# Shaping a nanobody against a RelE/StbE toxin

The target is a RelE/StbE replicon stabilization toxin from Bacteroidota.

Target sequence: MAARKIIWTQKANIERRDILEYSIDRNKSKKFSIKLNKLIVGTIKQIAENPGIGRKTNLENIRVKIIRDYLLFYEFDENYLKILTLWDGRRDENSLQV

Starting nanobody, numbered sequentially along the chain: EVQLVESGGGLVQPGGSLTLSCAASGFTDLPDYMAWYRQAPGKKRELVAGVLRAGRTKYMDSVKGRFTISRDNAKNSVYLQMNSLRAEDTAVYYCAAFILQPDLRTNRYWGQGTLVTVSS

Structure prediction before any mutation:
Amino acid sequence: MAARKIIWTQKANIERRDILEYSIDRNKSKKFSIKLNKLIVGTIKQIAENPGIGRKTNLENIRVKIIRDYLLFYEFDENYLKILTLWDGRRDENSLQV
Amino acid sequence: EVQLVESGGGLVQPGGSLTLSCAASGFTDLPDYMAWYRQAPGKKRELVAGVLRAGRTKYMDSVKGRFTISRDNAKNSVYLQMNSLRAEDTAVYYCAAFILQPDLRTNRYWGQGTLVTVSS
Repeated sequence: MAARKIIWTQKANIERRDILEYSIDRNKSKKFSIKLNKLIVGTIKQIAENPGIGRKTNLENIRVKIIRDYLLFYEFDENYLKILTLWDGRRDENSLQV
Repeated sequence: EVQLVESGGGLVQPGGSLTLSCAASGFTDLPDYMAWYRQAPGKKRELVAGVLRAGRTKYMDSVKGRFTISRDNAKNSVYLQMNSLRAEDTAVYYCAAFILQPDLRTNRYWGQGTLVTVSS
């Protein structure tokens, strides 16, 4: 039984990069960012083996998993796990959009 | 149109309790995540507690064991039970709702805030 292939959307890759860069700037060190990235990647590997550990969303095929203060949205099928967006619950300061 | 209306704030003595309520309207479906934030004078707005549509919760460390977030999906409402209140809990508390759109954009909505003052 082959593990699901993990696909990162461009949006999710940019969001992860932004989160990690912000973490480096705020902490003035790469150490926390390295640990955070390992946690994100490790959680995604767990989801790839058992996608049901995330919770259902209002969109039928999309699930969400909480990672620290972030929401990871993903979809999956038998062959793929697709990382759709990684949302930061703490730092959305310039998003006063309605 | 989307609206979030908070209520339940007020003046309370240290050790006291308050329940905050937030009624959401105008959504076509339930928000994926609802949360309470707070902002004290001179401080940045911070996440206090959040709850997913499916019930999973998250709390900031300083409120664990004292605060409880819950949501009533039938009423599209979220609540924050605040017990053992301390002076440092004094802040304006904001209800927030977050929904993932079909095009994968994420929308966040804010209420107007309700003031909680903990003072003897």

All structures and effects on binding described here are computed predictions, plausible but unmeasured.

## CDR2 and the neighboring CDR1 contacts

Trial 1 makes the substitution Arg56→Asp in the binder's CDR2. For this variant, binding to the target probably improves greatly. The original arginine rests against target Ile66, but holds its positive charge close to that of target Arg55. Aspartate lies against Arg55 and forms a salt bridge with it. Turning repulsion into attraction is the likely source of the gain, apparently outweighing a lost contact between binder Ile99 and target Asn58. This variant becomes the working design, the reference on which further substitutions are made.

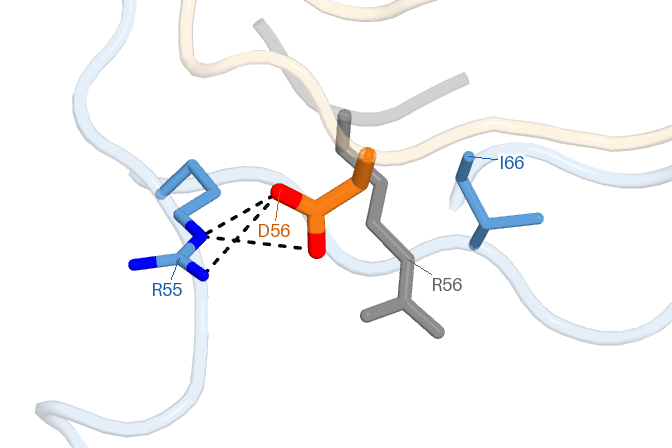
Arg56→Asp beside target Arg55 and Ile66, with the old side chain in gray, the new one in orange and target residues in blue. In every panel, a dashed line is a polar contact in that particular model; the description keeps to bonds found in a majority of the models.

Trial 2 tests Tyr33→Val in CDR1, and the predicted binding verdict is strongly unfavorable. The tyrosine ring covers target Leu71 and Trp87, whereas the short valine only grazes Leu71. CDR2 also loosens: binder Leu52 parts from target Arg55 and Val64, and binder Lys58 from target Ile66. A large side chain here seems both to fill a hydrophobic patch and to help seat the adjacent loop. The working design keeps tyrosine.

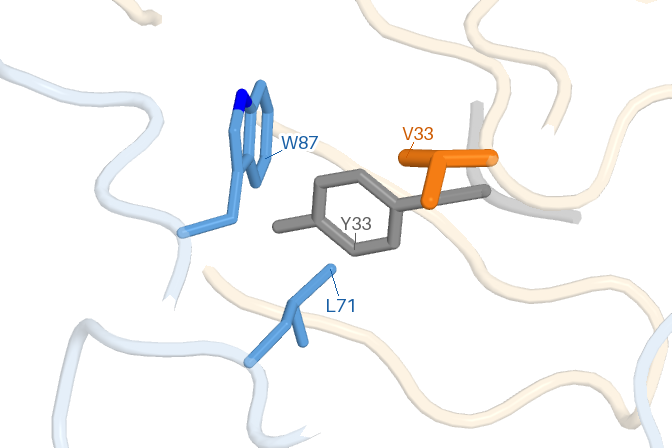
Tyr33→Val beside target Leu71 and Trp87.

In trial 3, Asp32→Tyr in CDR1 is predicted to reduce affinity compared with the working design. Aspartate sits against target Thr57 and Asn58, hydrogen bonding to both the backbone and the side chain of the latter. Tyrosine gives up those bonds and reaches target Leu71 and Phe73. Binder Leu47 also gains contact with target Arg90, and binder Leu100 with target Thr57. The added packing appears not to repay the lost polar attachment, so Asp32 stays.

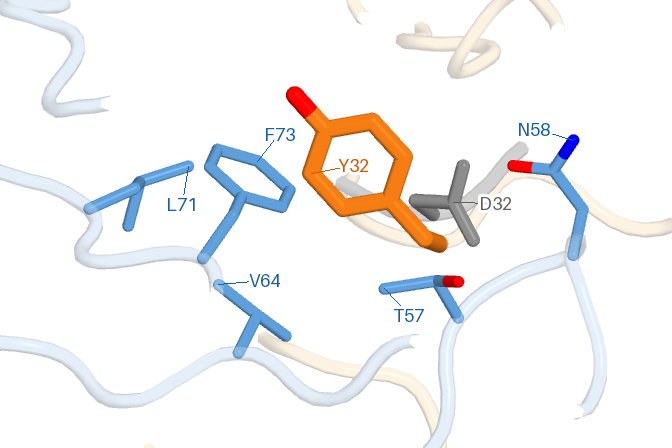
Asp32→Tyr among target Thr57, Asn58, Val64, Leu71 and Phe73.

Trial 4 combines Asp56→Trp and Lys58→Gln in CDR2. For this variant, binding probably deteriorates sharply. In the working design, binder Asp56 pairs with target Arg55, while binder Lys58 pairs with target Asp69 and lies along Ile66 and Arg68. Neither replacement is charged, so neither can form a salt bridge. That may explain the decline, but the variant cannot be placed reliably on the target, and the two effects cannot be separated. Neither substitution is kept.

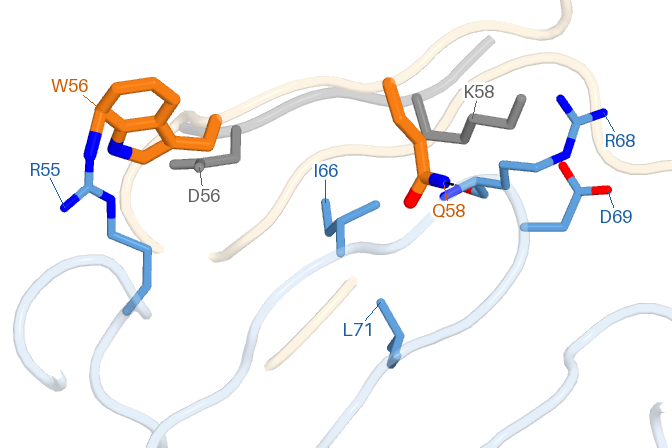
Asp56→Trp and Lys58→Gln near target Arg55, Ile66, Arg68 and Asp69.

## The hydrophobic strands and their polar borders

Trial 5 pairs Leu52→Met in CDR2 with Leu100→Ile in CDR3, and the computed binding verdict is strongly unfavorable. Binder Leu52 normally nestles against target Arg55, Val64 and Ile66, and binder Leu100 against target Leu59, Ile62 and Phe73. No dependable arrangement emerges for the variant. Both substitutions preserve hydrophobicity, which suggests that shape matters at one or both sites: methionine is longer and more flexible, and isoleucine branches nearer the backbone. Both leucines remain.

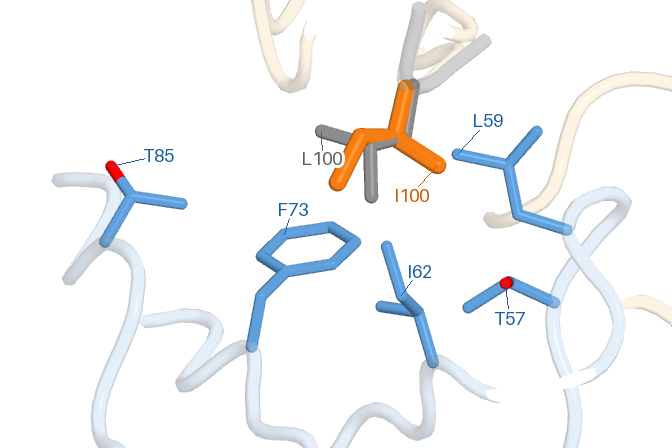
Leu100→Ile among target Thr57, Leu59, Ile62, Phe73 and Thr85.

In trial 6, Tyr33→Phe in CDR1 together with Lys58→Asn in CDR2 is predicted to enhance affinity. Phenylalanine retains the contacts with target Leu71 and Trp87, so the tyrosine hydroxyl looks dispensable. The binder's new Asn58 still touches target Ile66, and a hydrogen bond to the backbone of target Arg68 replaces the salt bridge to target Asp69. Binder Arg108 also loses its salt bridge to target Asp92. Either substitution could account for the gain, and both enter the working design.

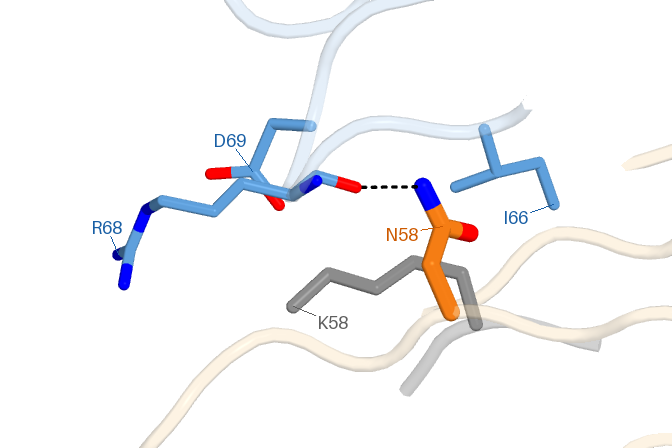
Binder Lys58→Asn beside target Ile66, Arg68 and Asp69.

Trial 7 introduces Asp32→Ser in CDR1 and Gln101→Ile in CDR3. For this pair, binding probably deteriorates greatly. Binder Asp32 hydrogen bonds to target Asn58, while binder Gln101 only brushes target Leu59. Serine may be too short to reproduce the aspartate's bonds, although isoleucine could also disturb CDR3. The modelled placement is too uncertain to decide between these explanations, and the pair is set aside.

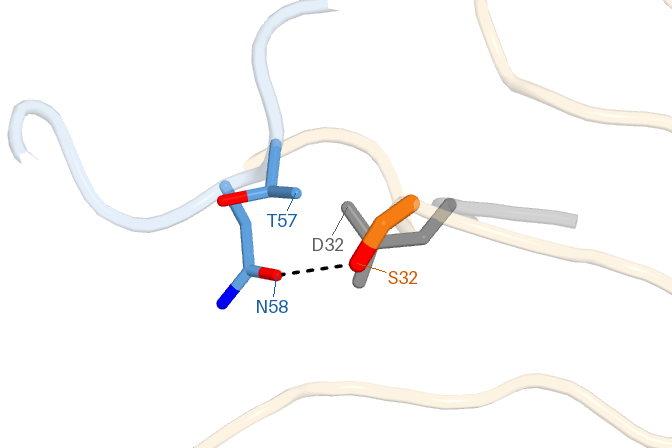
Asp32→Ser beside target Thr57 and Asn58.

Trial 8 looks at Phe98→Tyr with Arg108→Ala in CDR3, and the expected binding verdict is unfavorable. Both original side chains lean on target Trp87. Tyrosine maintains that contact, but alanine loses it and only skims target Asn94 and Leu96. Binder Leu52 also separates from target Arg55. Reduced coverage of the tryptophan is a plausible cause, though the added hydroxyl may carry its own cost. The working design is unchanged.

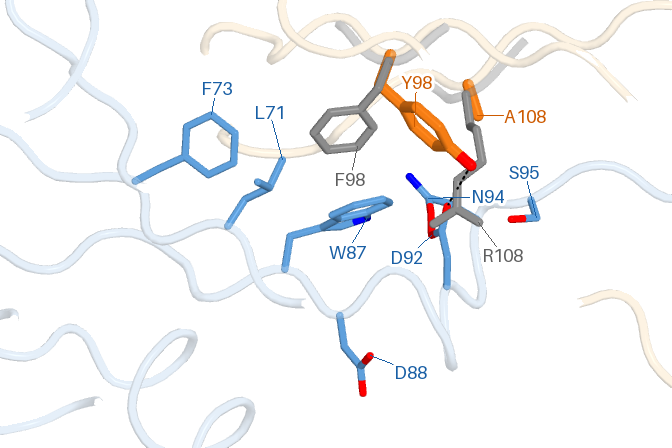
Phe98→Tyr and Arg108→Ala near target Leu71, Phe73, Trp87, Asp92 and Asn94.

In trial 9, Asp29→Leu in CDR1 is predicted to preserve affinity. Either side chain rests against target Asn58, and a new hydrogen bond from binder Arg53 to the backbone of target Thr57 brings no evident advantage. This position seems not to depend on its charge. With no gain to carry forward, Asp29 stays.

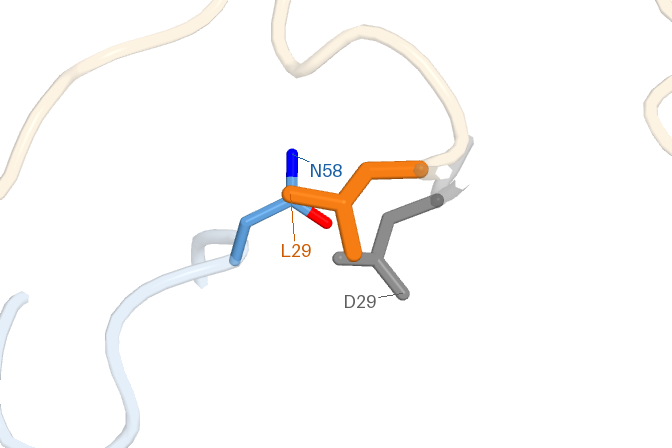
Asp29→Leu beside target Asn58.

Trial 10 makes Pro102→Leu in CDR3. For this variant, binding probably deteriorates. Both residues touch target Leu59, so the contacts do not explain the difference. Proline restricts backbone rotation and may help hold the loop in a suitable shape. It is retained.

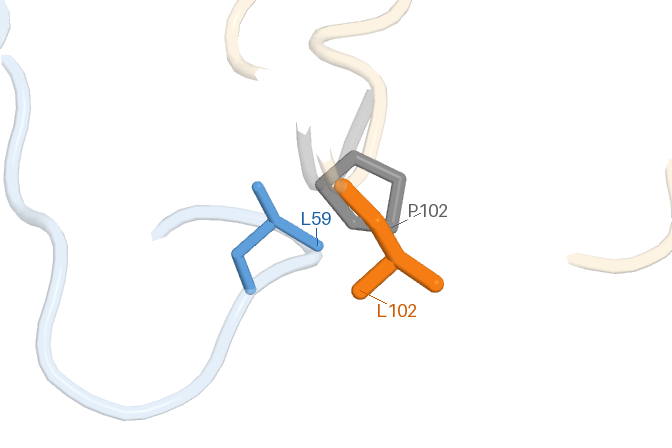
Pro102→Leu beside target Leu59.

Trial 11 examines Leu52→Trp in CDR2, and the predicted binding verdict is strongly unfavorable. Leucine fits against target Arg55, Val64 and Ile66, but the tryptophan variant finds no convincing position on the target. Its broad, rigid rings probably exceed the available space, since a hydrophobic patch rewards extra surface only when that surface fits. Leu52 stays.

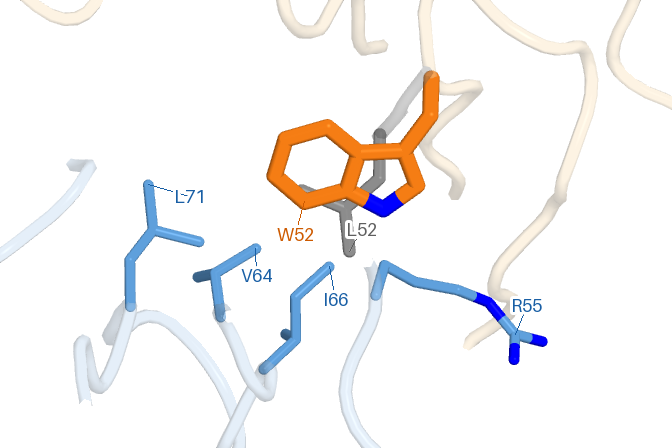
Leu52→Trp among target Arg55, Val64, Ile66 and Leu71.

## The target loop around Asn58

In trial 12, Asp29→Leu combined with Leu30→Tyr in CDR1 is predicted to preserve affinity. Binder residue 29 still touches target Asn58, and binder residue 30 still hydrogen bonds to it through the main chain. A bond made by the backbone can survive a change of side chain, which may explain the tolerance. The salt bridge between binder Arg108 and target Asp92 returns without a clear benefit. Neither substitution is adopted.

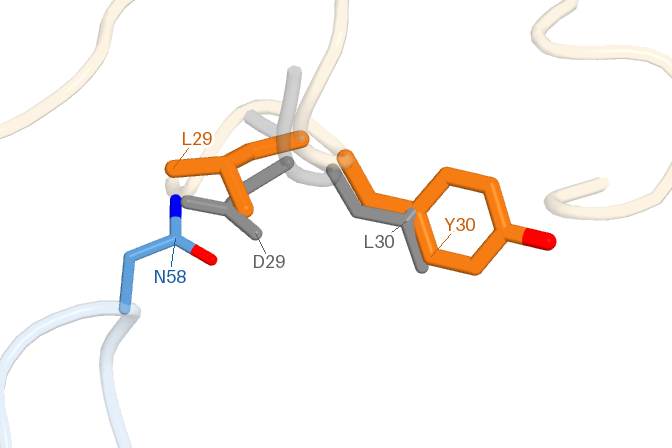
Asp29→Leu and Leu30→Tyr beside target Asn58.

Trial 13 joins Ile99→Ser and Arg108→Tyr in CDR3. For this variant, binding probably persists about unchanged. Serine turns a glancing contact with target Asn58 into a hydrogen bond, and tyrosine both lies against target Trp87 and hydrogen bonds to it. Binder Arg53 gains bonds to the backbone of target Lys56 and Thr57, while binder Asp32 loses its bond to the side chain of target Asn58. Interface hydrogen bonds replace bonds to water, so their net value may be small here. The working design stands.

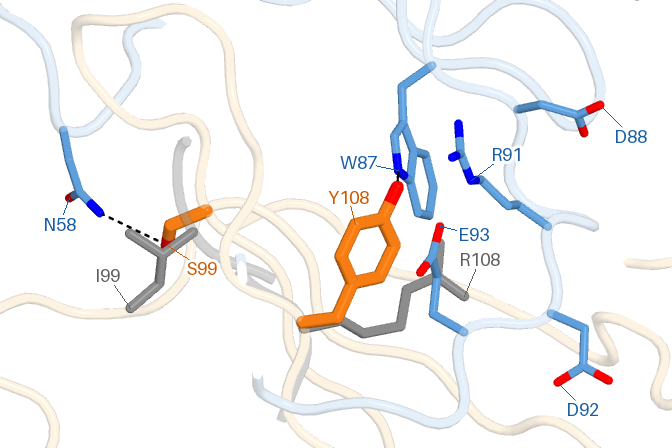
Ile99→Ser and Arg108→Tyr near target Asn58, Trp87, Arg91 and Asp92.

Trial 14 turns to Asp32→Pro in CDR1, and the modelled binding verdict is unfavorable. Proline touches target Thr57 and Asn58, but its side chain cannot hydrogen bond. Binder Leu30 and Arg53 also lose their bonds to target Asn58, with Arg53 engaging the backbone of target Lys56 and Thr57 instead. The aspartate appears to support a wider polar network, and it is kept.

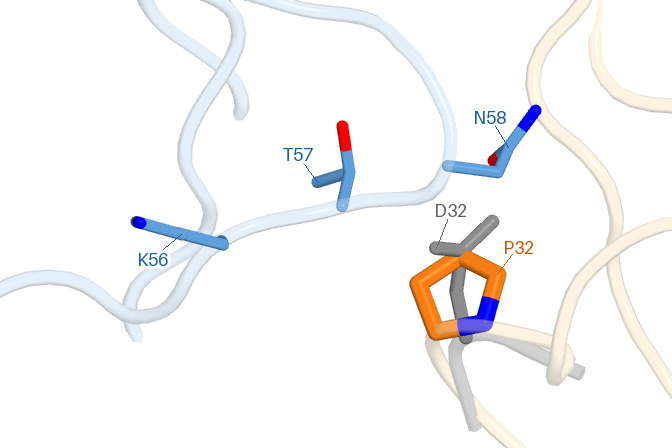
Asp32→Pro beside target Lys56, Thr57 and Asn58.

In trial 15, Asp32→Val is predicted to reduce affinity compared with the working design. Valine settles against target Thr57 and Phe73, and the hydrogen bonds to target Asn58 from binder positions 30, 32 and 53 disappear. Binder Leu100 gains a contact with target Thr57 and a backbone bond to target Asn58, while binder Pro102 leaves target Leu59. As with tyrosine and proline, packing seems a poor exchange for the aspartate's hydrogen bonds. Asp32 remains.

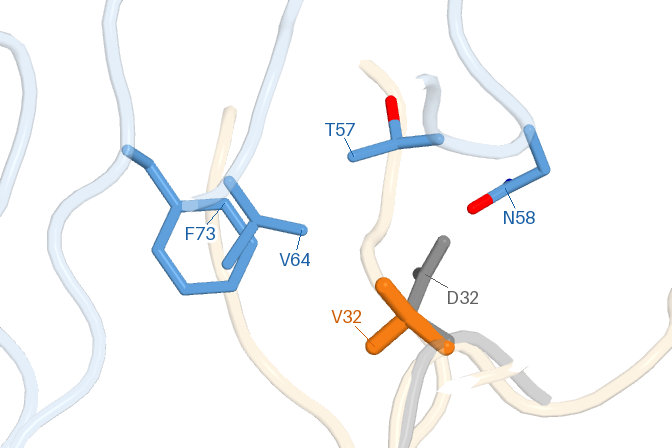
Asp32→Val among target Thr57, Asn58, Val64 and Phe73.

## The target's Trp87 face and flanking contacts

Trial 16 combines Phe33→Thr in CDR1 with Arg108→Lys in CDR3. For this pair, binding probably deteriorates sharply. In the working design, binder Phe33 covers target Leu71 and Trp87, and binder Arg108 also meets Trp87. The variant yields no trustworthy placement. Loss of the aromatic ring would fit the earlier result with valine at position 33, but lysine lacks arginine's flat guanidinium group and may contribute too. Both substitutions are dropped.

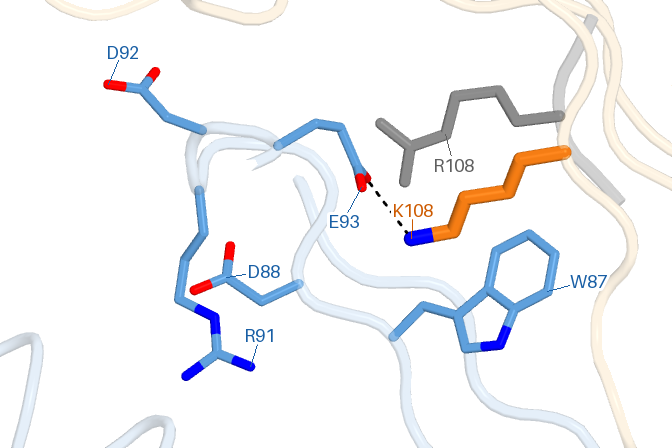
Arg108→Lys near target Trp87, Asp88, Arg91, Asp92 and Glu93.

Trial 17 pairs Leu52→Ile in CDR2 with Leu104→Pro in CDR3, and the computed binding verdict is strongly unfavorable. Isoleucine keeps contact with target Arg55 and Ile66 but misses Val64. Proline gives up target Leu84 and scarcely reaches target Gln97. The whole binder shifts, bringing its Leu100 against target Thr57 and loosening its Arg53 from target Asn58. Poorer packing at either site, or a reshaped CDR3, could be responsible. The leucines stay.

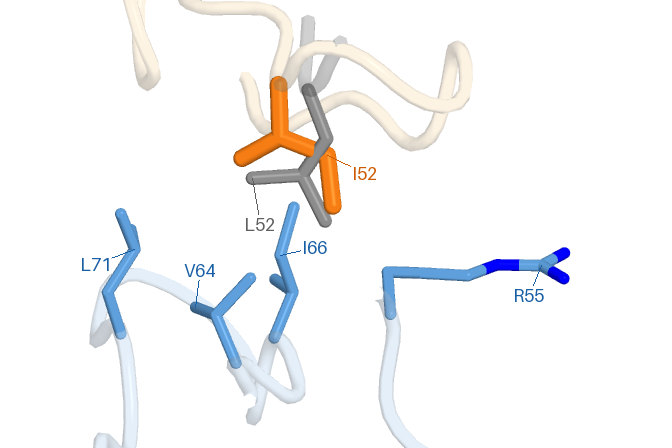
Leu52→Ile among target Arg55, Val64, Ile66 and Leu71.

In trial 18, Phe98→Val together with Thr106→Val in CDR3 is predicted to enhance affinity. Binder Val98 still reaches target Trp87 despite its smaller size. At binder position 106, a methyl group replaces the threonine hydroxyl, and the side chain now meets target Phe73 as well as Trp87. Binder Arg108 gains a hydrogen bond to the backbone of target Gly89, although packing is lost between binder Asp32 and target Asn58 and between binder Pro102 and target Leu59. The valines may jointly suit this aromatic surface better, but their contributions are not isolated. Both enter the working design.

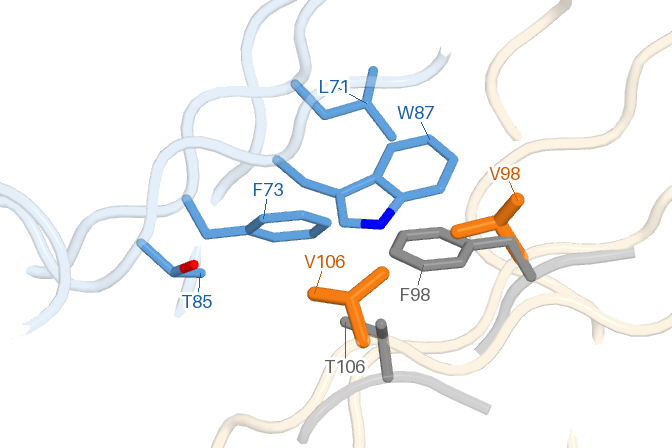
Phe98→Val and Thr106→Val among target Leu71, Phe73, Thr85 and Trp87.

Trial 19 makes Leu30→Pro in CDR1. For this variant, binding probably persists about unchanged. The main chain at position 30 keeps its hydrogen bond to target Asn58, again suggesting that the side chain matters little. Binder Asp32 loses its bond to the side chain of target Asn58 but retains the one to its backbone. The working design keeps Leu30.

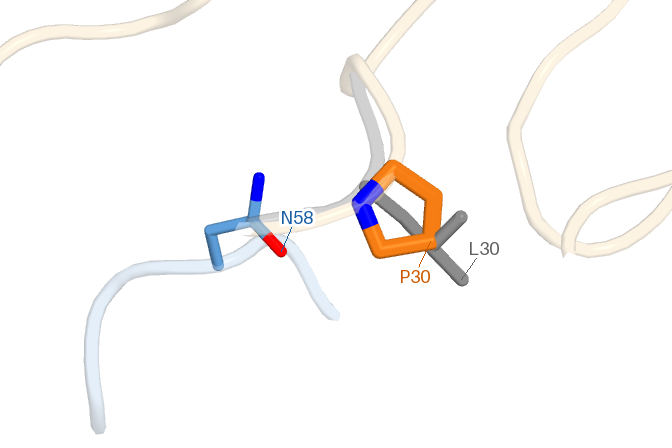
Leu30→Pro beside target Asn58.

## The assembled interface

The best design of the series carries Tyr33→Phe, Arg56→Asp, Lys58→Asn, Phe98→Val and Thr106→Val. It is predicted to bind far better than the starting nanobody, and its interface is modelled with confidence.

Final sequence: EVQLVESGGGLVQPGGSLTLSCAASGFTDLPDFMAWYRQAPGKKRELVAGVLRAGDTNYMDSVKGRFTISRDNAKNSVYLQMNSLRAEDTAVYYCAAVILQPDLRVNRYWGQGTLVTVSS

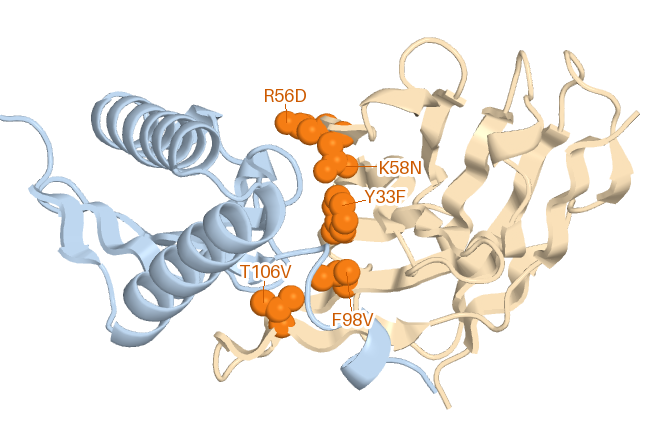
The whole final complex, with the target in pale blue, the binder in pale orange and the side chains that differ from the start as orange spheres.

The predictions favor a binder that covers the target's hydrophobic strands with closely fitted side chains. That means an aromatic ring at binder position 33 over target Leu71, and leucine at 52 against target Val64 and Ile66. In CDR3, the favored design has Leu100 against target Leu59, Ile62 and Phe73, Leu104 against target Leu84, and proline at 102. Valines at 98 and 106 are favored as a pair around target Trp87, alongside a residue at 108 large enough to reach that ring. Apart from Pro102, these CDR3 preferences rest on paired substitutions and are less certain individually.

At the polar borders, the predictions favor a negative charge at binder position 56 opposite target Arg55, and aspartate at 32 to hydrogen bond with target Asn58, especially its backbone. Asparagine at binder position 58, favored in combination with Phe33, bonds to the backbone of target Arg68. Binder positions 29 and 30 tolerate the replacements tried. The changes to avoid in the binder are a positive charge at 56, a small side chain at 33, a bulky ring at 52, and any exchange of the hydrogen bonds at 32 for hydrophobic packing.